# Reading an antibody interface on a NIPSNAP domain protein

Our starting design is an antibody Fv that sits with both chains against a bacterial NIPSNAP domain-containing protein. Every structure and binding outcome here is a computed prediction, untested by experiment.

Target: MNSEIWNPAPFMKPMGGDQALGGVYEMRTYTYEPGSIPELLKRWESSLPEREKHSPLAAGMFTEFGGLNRWMHIWPYKDLNHRAEIRERKIEGWPSGAPGRVSQENKIMVPASFSPMH

Starting design: VH: QVQLQESGAELVRPGASVKLSCKASGYTSYYYPFNWVKQRPGQGLEWIGNIRPSNGKTNYNQKFKDKATLTVDKSSNTAYIQLSSPTSEDSAVYYCTRLYRGVYYWGQGTTLTVSA VL: DIQLTQSPALMSASPGEKVTMTCSASSSVYSVYWYQQKPRSSPKPWIYLNPYLASGVPARFSGSGSGTSYSLTISSMEAEDAATYYCQQDLSKTSTFGGGTKLELK

Co-folded model of the target and the binder:
């Protein structure tokens, strides 16, 4: 069993409340070279408002401990067709990446019926 | 929870300087522009322009470029609209709006009456 | 600037009728926002990022369309739906609103 501690990005609103934003959620997790996360967060903060004109960000978090320089973010979509449409769009300042990306992992998730995200 | 609180109703004479405000709370970023929208009685919505708090950059509807001046006080998270040489044509409700999580939130509106 | 033209400007519907109003853009946009406004009230977010319903909006409302043509539909008119509906686009550095569709109860 593995445990990890994730910190919300500085530009994230505190989590909680009603967040029923879609039928599916995509979780994207990136690993970066050491030292890259602070610059990545700055780039995200400046670019996120334009991206949110297309679909909302459900969560954005990064690792603080353990030497793993990881960035995780979650996007709601109505369904996978909607995701495909959004991801084909040309958005000013997006994608908002930084140099030093090592790897990424993507997961498609469906919220549980009792989740505030359903 | 994000909120936009606009200044109170104003009654001014033609030509008198007028400056309306919109204070935001609950935003954790200075990159979300404040937008201003005008609505005359019985008429539709007109976008006036916006201003980005992080750098003060403005974009204006050409119709309002010589009428409205947008400023922002970053430290108080408050946006301002100043109307030059107000006339009866400027009598309207003025709204501020800001994007948050895909939704534009609206202030309650400020009624400006320009009366001779 | 991208112009938005709403049609019709004025319409009436009886309780139970299906209502459809349109918002046409002068050039392609990725999505539109819809607002409901009643007299002496501020506009309320109604449909955002077409087709999402804003919080508290009844399921009888839906948004559709893409590119230059968008629609708001009420599957079954209710008295409380009488209001003016505006569409908005926010594709570039500027934003525009449509002229509105006033929906009256017949």
């Amino acid at each position: 069993m593995n445990s990890e501690i994730w910190n919300p990005a500085p530009f994230m609103k505190p989590m909680g409340g009603d967040q029923a934003l879609g039928g599916v959620y995509e979780m994207r997790t990136y690993t970066y070279e050491p030292g890259s996360i602070p610059e990545l967060l700055k780039r995200w903060e400046s670019s996120l408002p334009e991206r949110e004109k297309h679909s909302p960000l459900a969560a954005g978090m990064f690792t603080e401990f353990g030497g793993l320089n990881r960035w995780m973010h979650i996007w709601p979509y109505k369904d996978l067709n909607h995701r495909a449409e959004i991801r084909e769009r040309k958005i000013e300042g997006w994608p908002s990446g930084a140099p030093g990306r090592v790897s990424q992992e993507n997961k498609i998730m469906v919220p549980a019926s009792f989740s505030p995200m359903h | 929870q994000v909120q936009l609180q606009e200044s109170g109703a104003e009654l001014v004479r033609p030509g008198a300087s007028v400056k309306l405000s919109c204070k935001a709370s609950g935003y954790t970023s200075y990159y979300y522009p404040f937008n201003w929208v005008k609505q005359r009685p019985g008429q539709g919505l007109e976008w006036i322009g916006n201003i980005r708090p992080s750098n003060g950059k403005t974009n204006y509807n050409q119709k309002f470029k010589d009428k409205a001046t947008l400023t922002v006080d970053k430290s108080s998270n408050t946006a301002y609209i100043q109307l030059s040489s107000p006339t009866s044509e400027d009598s309207a409700v003025y709204y501020c709006t800001r994007l948050y999580r895909g939704v534009y939130y609206w202030g309650q509106g400020t009624t400006l009456t320009v009366s001779a | 600037d991208i112009q938005l033209t709403q049609s019709p400007a004025l319409m009436s519907a009886s309780p139970g009728e299906k209502v459809t109003m349109t918002c046409s853009a002068s050039s392609s946009v990725y999505s539109v926002y819809w607002y409901q406004q009643k007299p002496r009230s501020s506009p309320k977010p109604w449909i955002y990022l077409n087709p999402y319903l804003a919080s508290g909006v009844p399921a009888r409302f839906s948004g559709s369309g893409s590119g230059t043509s968008y629609s708001l539909t009420i599957s079954s008119m209710e008295a409380e739906d009488a209001a003016t509906y505006y569409c908005q686009q926010d594709l570039s550095k500027t934003s525009t609103f449509g002229g509105g569709t006033k929906l009256e109860l017949k």

Numbering runs sequentially along each chain. Heavy Ser29, Tyr31 and Tyr32, in CDR-H1, lie along a largely helical target stretch from Glu45 to Glu52. In CDR-H3, heavy Leu99 meets target Glu52 and Lys53, and heavy Tyr100 rests on target Lys13. Light Leu49 and Asp90 also meet target Lys53, light Tyr30 covers target His54 and Arg89, and light Tyr52 reaches target His82.

Each step mutates the baseline, meaning the best design so far.

## The heavy loops and target Lys13 and Glu52

Q: Step 1 changes heavy Thr28 to Val, Asn55 to Asp and Tyr100 to Arg. The threonine grazes the target, the asparagine has no lasting contact, and the tyrosine rests on target Lys13. Does this improve binding, or is it a liability?

A: It improves predicted binding and becomes the baseline. Heavy Arg100 hydrogen-bonds to the target backbone from Phe11 to Lys13, while the other two new residues stay clear. Arginine's donors plausibly suit exposed carbonyls, though its contribution is not isolated.

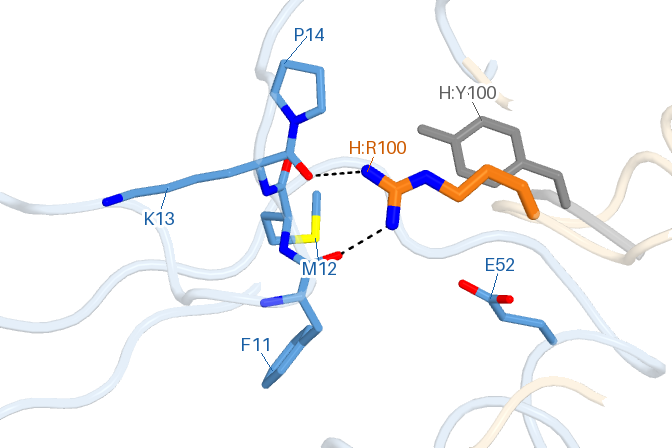
Heavy Tyr100 to Arg near target Phe11 through Pro14, with the old side chain gray, the new one orange and target residues blue. Only one of the repeated predictions is pictured each time, with dashes for its possible hydrogen bonds; the text follows the consensus of the predictions, so the two can differ.

Q: Step 2 changes heavy Leu99 to Gly, Arg101 to Tyr and Gly102 to Tyr. All three touch target Glu52, the glycine faintly, and the arginine also bonds to the backbone of target Met12 and Pro14. How would you describe the impact?

A: Negative, by prediction, so the baseline stays. Both tyrosines find contacts, but heavy Gly99 holds none and heavy Tyr32 stops packing against target Glu52. Added bulk apparently cannot replace the original fit.

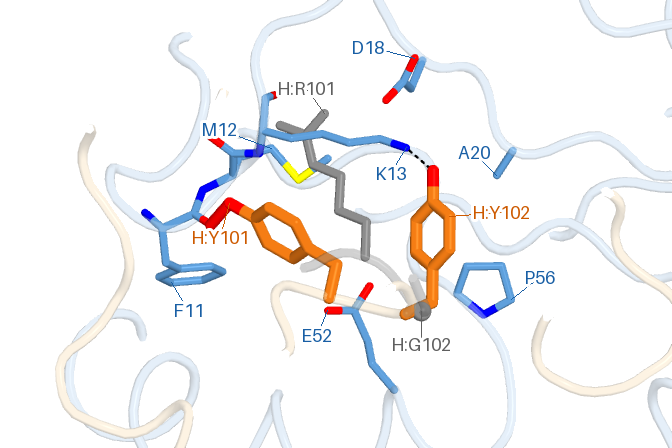
Heavy Arg101 to Tyr and Gly102 to Tyr near target Lys13, Glu52 and Pro56.

Q: Step 3 changes heavy Tyr27 to Lys, heavy Tyr32 to Glu and light Ser92 to Gln. The first touches target Phe11, the second target Pro49 and Glu52, and the third skims target Lys53. Does the variant lose or gain affinity?

A: It loses predicted affinity and is dropped. Heavy Lys27 disengages, and heavy Glu32 keeps only target Pro49. Trading a hydrogen bond to target Glu52 for a like charge probably hurts.

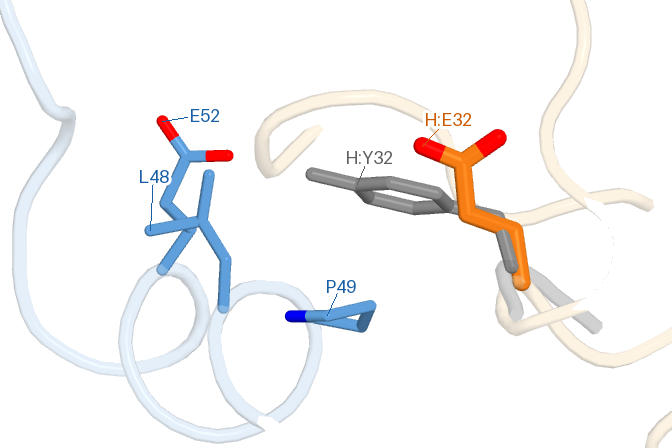
Heavy Tyr32 to Glu near target Leu48, Pro49 and Glu52.

## Where both chains meet target Glu52 and Lys53

Q: Step 4 changes light Tyr33 to Gly, at a position that brushes target Glu52 and Lys53. How does it compare with the baseline?

A: It is predicted to roughly match the baseline, which stays. The glycine makes no lasting contact, while light Leu49 picks up target Pro56. The ring seems dispensable here.

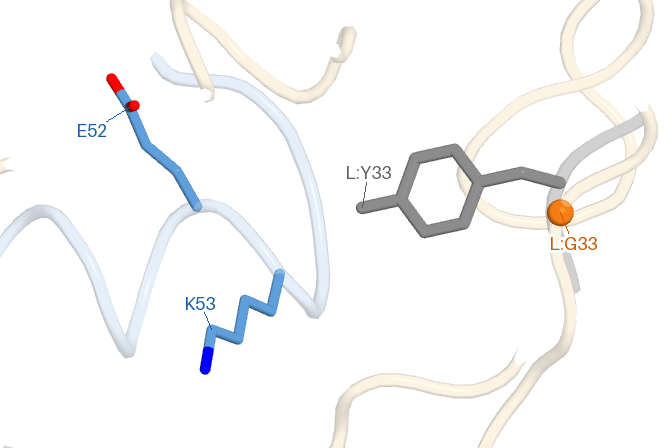
Light Tyr33 to Gly near target Glu52 and Lys53.

Q: Step 5 changes heavy Tyr31 to His, heavy Leu99 to Lys and light Leu49 to Asn. These cover, respectively, target Glu45 and Ser46, Glu52, and Lys53 through Ser55. Claim: this variant binds better. Agree or disagree?

A: Disagree; it is predicted to bind far worse and is discarded. No reliable pose emerges, so there are no contacts to read. Making two packing leucines polar is a possible cause.

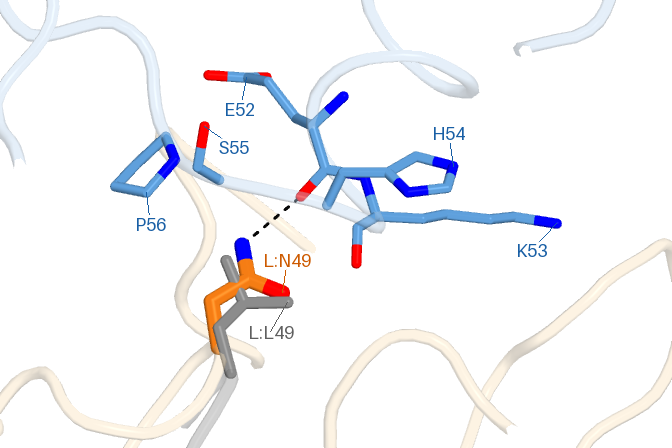
Light Leu49 to Asn with target Glu52 through Pro56.

Q: Step 6 changes heavy Tyr32 to Arg, light Asp90 to Gln and light Ser92 to Leu. The tyrosine holds target Pro49 and Glu52, the aspartate lies against target Lys53, and the serine grazes that lysine. Improvement or liability?

A: A large predicted liability, so the baseline stands. The antibody cannot be placed with confidence. Losing both the ring and an acid beside target Lys53 may be responsible.

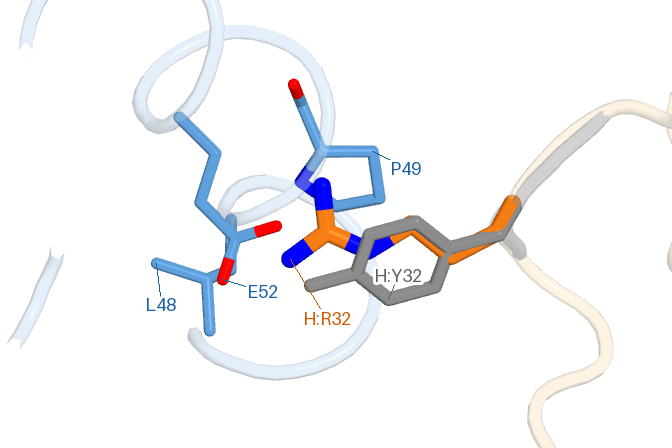
Heavy Tyr32 to Arg, laid onto the earlier pose, near target Pro49 and Glu52.

Q: Step 7 changes only heavy Leu99 to Met. The leucine sits against target Glu52. What impact do you expect?

A: Positive in the prediction, and this becomes the baseline. Heavy Met99 spans target Glu52 and Lys53. This lone mutation earns the credit, probably because a longer, flexible, nonpolar side chain fits along the carbon stems of both charged residues.

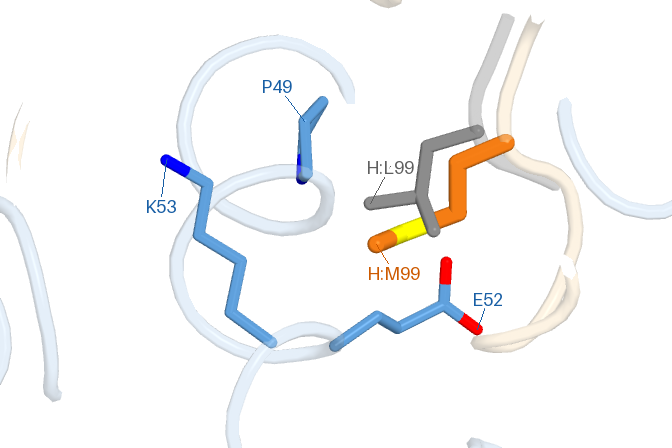
Heavy Leu99 to Met near target Pro49, Glu52 and Lys53.

## CDR-L2 and the heavy loops

Q: Step 8 changes heavy Tyr32 to Asp, light Tyr33 to Pro and light Tyr52 to Gly. The first bonds to target Glu52 and the second grazes it. The third covers target Leu21, Pro56 and His82 and bonds to the target's Pro76 backbone. Is affinity lost or gained?

A: Predicted affinity is lost, and the baseline stays. The pose shifts, both light positions let go, and heavy Asp32 touches only target Pro49. Stripping rings from both chains likely removes too much support.

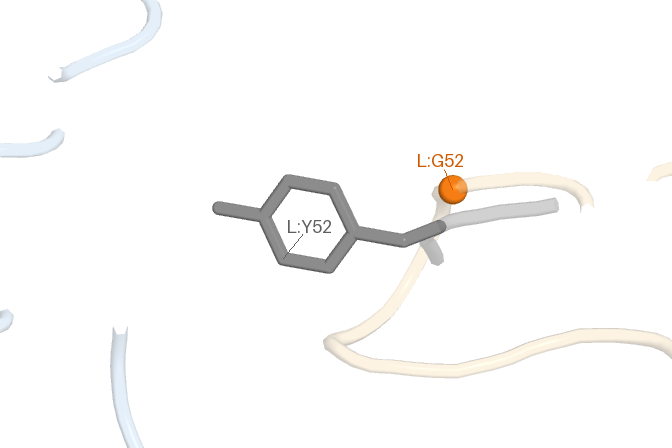
Light Tyr52 to Gly, with the old binder laid onto the new pose and no target residue near enough to draw.

Q: Step 9 changes heavy Arg100 to Tyr, heavy Arg101 to Gln and light Lys93 to Asn. Both arginines bond to the backbone of target Met12, while the lysine has no steady partner. How does this measure up?

A: It is expected to underperform the baseline and is dropped. Both heavy replacements bond to target Lys13, but neither holds target Met12, and heavy Tyr105 loses target Asp18. Arginine's reach and multiple donors may be hard to replace.

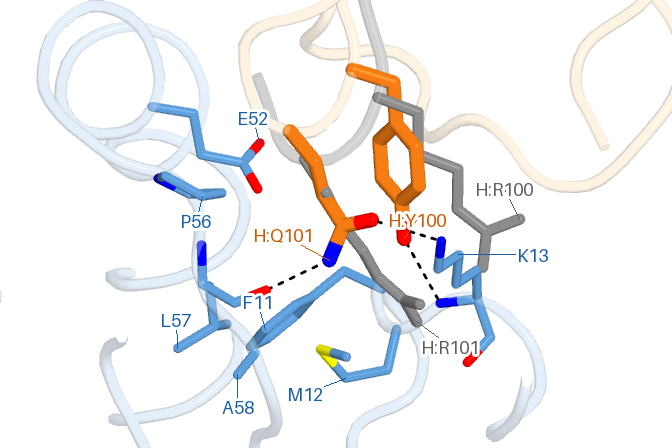
Heavy Arg101 to Gln and Arg100 to Tyr near target Met12, Lys13 and Glu52.

Q: Step 10 changes heavy Tyr31 to His, Met99 to Lys and Arg100 to Tyr. Their respective target partners are Glu45 and Ser46, Glu52 and Lys53, and the backbone of Met12 and Pro14. Would you agree that this binds better?

A: No; it is modelled to bind worse and is not kept. The histidine preserves its contacts and the new tyrosine bonds to the backbone, but heavy Lys99 only skims its partners. A positive charge beside target Lys53 may be unwelcome.

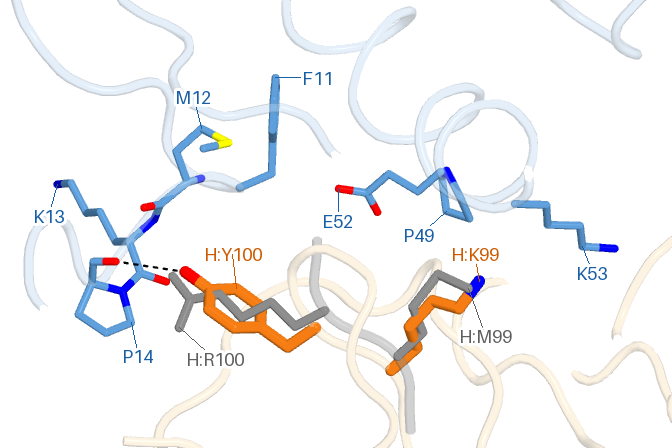
Heavy Arg100 to Tyr and Met99 to Lys near target Lys13, Pro14, Glu52 and Lys53.

Q: Step 11 changes light Tyr33 to Phe, Tyr52 to Asn and Lys93 to Leu. Only light Tyr52 is firmly engaged, with target Leu21, Pro56, Pro76 and His82. Does this help binding or harm it?

A: It harms predicted binding, and the baseline remains. Light Asn52 holds none of those partners, and heavy Arg100 and Arg101 lose backbone bonds. Asparagine is probably too small to bridge this patch.

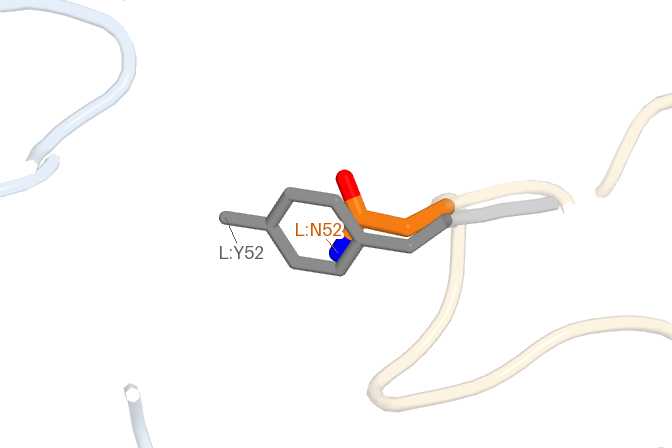
Light Tyr52 to Asn, with the old binder laid onto the new pose and no target residue within drawing range.

Q: Step 12 changes heavy Tyr27 to Leu, heavy Tyr31 to His and light Tyr48 to Pro. The first grazes target Lys13 and Pro14, the second covers target Glu45 and Ser46, and the third, a framework residue, meets target Pro56. How would you describe the effect?

A: Positive, as computed, and all three carry forward. Heavy His31 adds target Pro49, while the leucine and proline stand clear. Heavy Tyr32 regains packing against target Glu52, so the loops may settle better, but the contacts single out no cause.

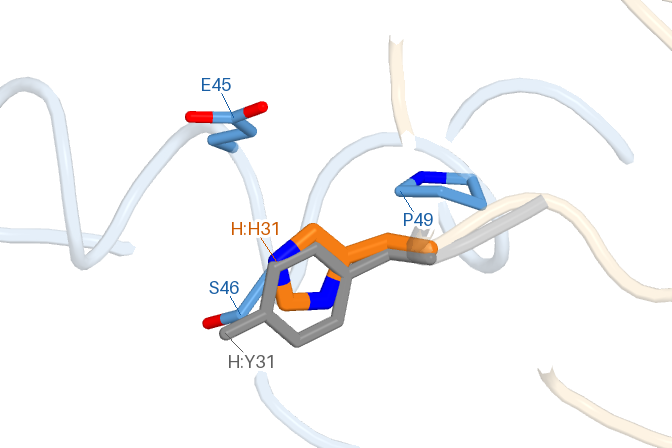
Heavy Tyr31 to His near target Glu45, Ser46 and Pro49.

Q: Step 13 changes heavy His31 to Tyr, Arg100 to Tyr and Arg101 to Gly. The histidine covers target Glu45, Ser46 and Pro49, and between them the arginines bond to the target backbone at Phe11, Met12 and Asp18. Does affinity rise or fall?

A: Predicted affinity falls, so the baseline holds. In a shifted pose, heavy Tyr100 holds only target Lys13 and heavy Gly101 hardly touches anything. The missing arginine bonds are a likely cost.

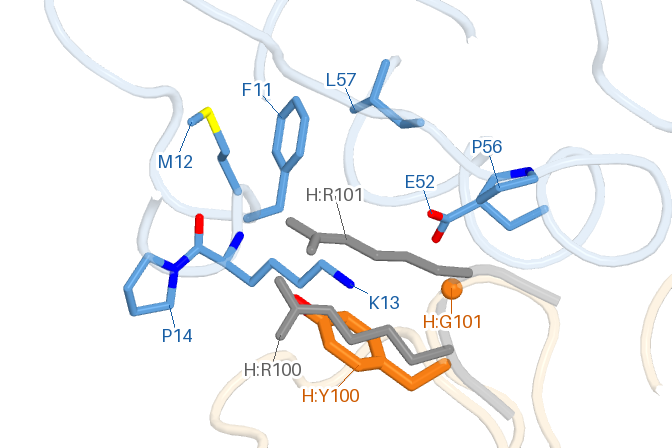
Heavy Arg100 to Tyr and Arg101 to Gly near target Met12, Lys13, Glu52 and Pro56.

## CDR-L1 and target His54 and Arg89

Q: Step 14 changes heavy Val28 to Gln, light Tyr30 to Asn and light Asn50 to Tyr. Light Tyr30 lies against target His54 and Arg89 and bonds to the target's Lys90 backbone; the others make glancing contact. How does the variant compare?

A: It is predicted to trail the baseline and is set aside. Light Tyr50 gains target Lys78 and His82, but light Asn30 loses target Lys90 and trades packing against target His54 for a hydrogen bond. A broad ring probably suits that surface better.

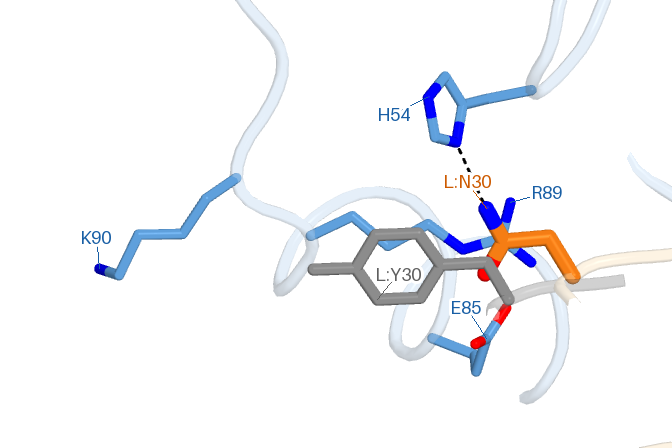
Light Tyr30 to Asn near target His54, Arg89 and Lys90.

Q: Step 15 changes heavy Val28 to Ser, light Tyr30 to Ser and light Tyr52 to Arg. The valine brushes target Pro10 and Lys13, light Tyr30 covers target His54 and Arg89, and light Tyr52 now engages target Leu21 through Gly23. Claim: binding improves. Agree or disagree?

A: Disagree; predicted binding worsens, and nothing is kept. Light Ser30 retains target Arg89 but loses target His54, and light Arg52 only skims the surface. Lost aromatic packing again seems the likely reason.

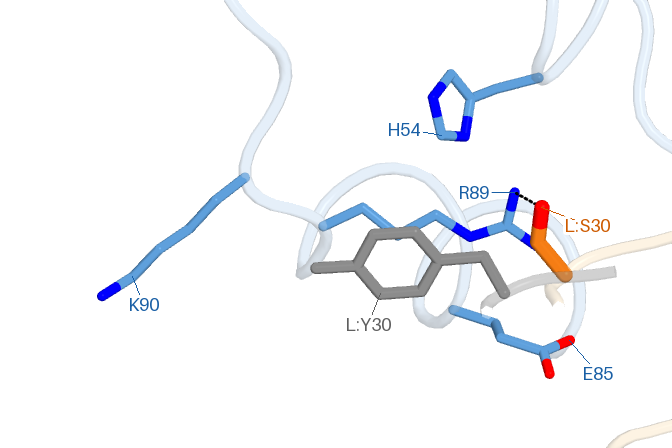
Light Tyr30 to Ser near target His54, Arg89 and Lys90.

## Around target Asp18 and Pro56

Q: Step 16 changes heavy Tyr105 to Asp, light Leu49 to Ile and light Asn50 to Asp. The tyrosine bonds to target Asp18, the leucine covers target Lys53 and His54, and the asparagine grazes target Leu21 and Pro56. Is this an improvement or a liability?

A: A predicted liability, leaving the baseline unchanged. Light Asp50 settles on target Pro56, but light Ile49 loses target Lys53 and heavy Asp105 disengages, perhaps repelled by target Asp18. Heavy Arg100 also loses backbone bonds.

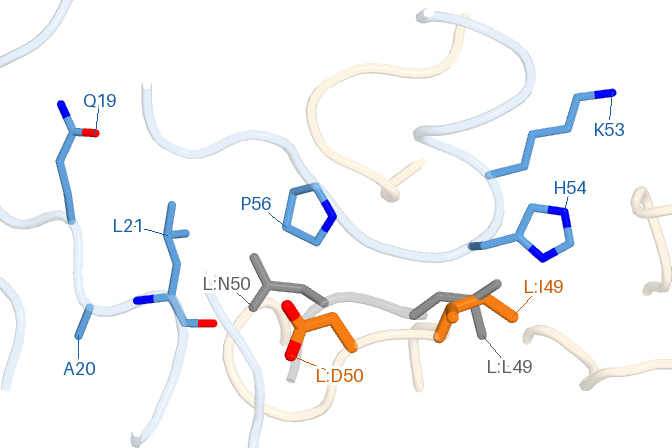
Light Asn50 to Asp and Leu49 to Ile near target Leu21, Lys53, His54 and Pro56.

Q: Step 17 changes heavy Gly26 to Tyr, Arg101 to Ile and Tyr105 to Ala. The glycine brushes target Pro14, the other two bond to target Asp18, and the arginine also lies on target Pro56. What is the impact?

A: Strongly negative in the prediction, so the variant is dropped. The pose moves, and of the three only heavy Ile101 keeps a contact, with target Lys13. Heavy Tyr32 and Met99 stop packing against target Glu52, suggesting that the lost polar side chains help position the heavy loops.

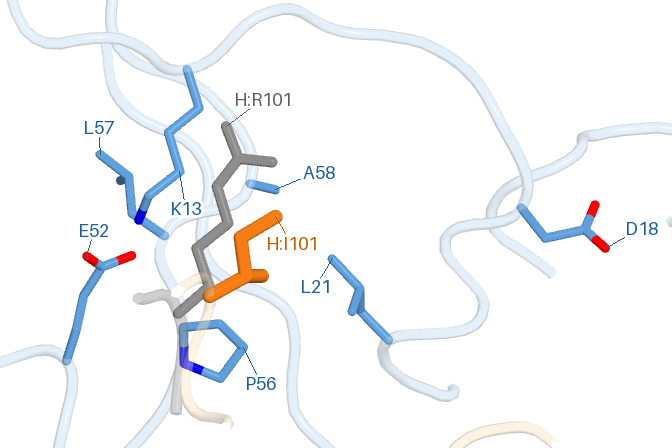
Heavy Arg101 to Ile near target Lys13, Asp18, Glu52 and Pro56.

Q: Step 18 changes heavy His31 to Tyr, light Pro48 to Tyr and light Pro51 to Phe. The histidine covers target Glu45, Ser46 and Pro49, light Pro48 stands clear, and light Pro51 meets target Lys78 and His82. Does the variant lose or gain affinity?

A: It gains predicted affinity and becomes the baseline. Heavy Tyr31 and light Phe51 keep their predecessors' partners, and light Tyr48 grazes the target. The pose shifts, and heavy Arg101 forms a salt bridge with target Glu52. That pairing and the larger phenylalanine may both help, though neither is isolated.

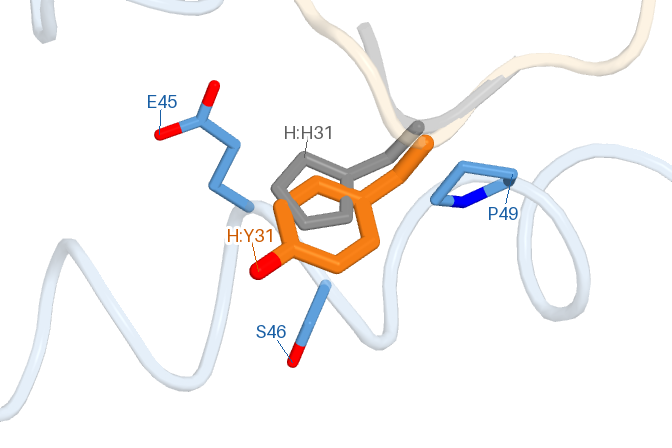
Heavy His31 to Tyr near target Glu45, Ser46 and Pro49.

## The whole interface

Step 18 gives the best design overall, predicted to bind far better than the start. It carries heavy Tyr27 to Leu, Thr28 to Val, Asn55 to Asp, Leu99 to Met and Tyr100 to Arg, plus light Pro51 to Phe.

Final design: VH: QVQLQESGAELVRPGASVKLSCKASGLVSYYYPFNWVKQRPGQGLEWIGNIRPSDGKTNYNQKFKDKATLTVDKSSNTAYIQLSSPTSEDSAVYYCTRMRRGVYYWGQGTTLTVSA VL: DIQLTQSPALMSASPGEKVTMTCSASSSVYSVYWYQQKPRSSPKPWIYLNFYLASGVPARFSGSGSGTSYSLTISSMEAEDAATYYCQQDLSKTSTFGGGTKLELK

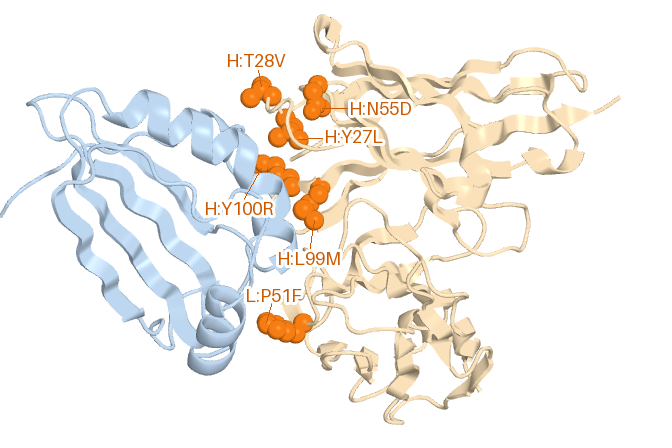
The final complex, with the target pale blue, the binder pale orange and side chains that differ from the start as orange spheres.

What does this target want? The predictions favor surrounding target Glu52 and Lys53. Heavy Tyr32 supplies a ring and a hydrogen bond, heavy Arg101 the opposite charge to the glutamate, and heavy Met99 and light Leu49 nonpolar packing, with light Asp90 beside the lysine. Methionine is the only improvement shown in isolation; the other preferences are inferred from grouped mutations.

Around that centre, the predictions favor a long hydrogen-bond donor, heavy Arg100, for the target backbone near Met12. They also favor rings on the light chain: light Tyr30 against target His54 and Arg89, light Phe51 against target Lys78 and His82, and light Tyr52 across target Leu21 and Pro56. Heavy position 31 accepts tyrosine or histidine.

They disfavor charge at heavy position 32, lysine or glycine at heavy position 99, replacing heavy Arg100, Arg101 or Tyr105, and exchanging light Tyr30 or Tyr52 for the nonaromatic residues tried.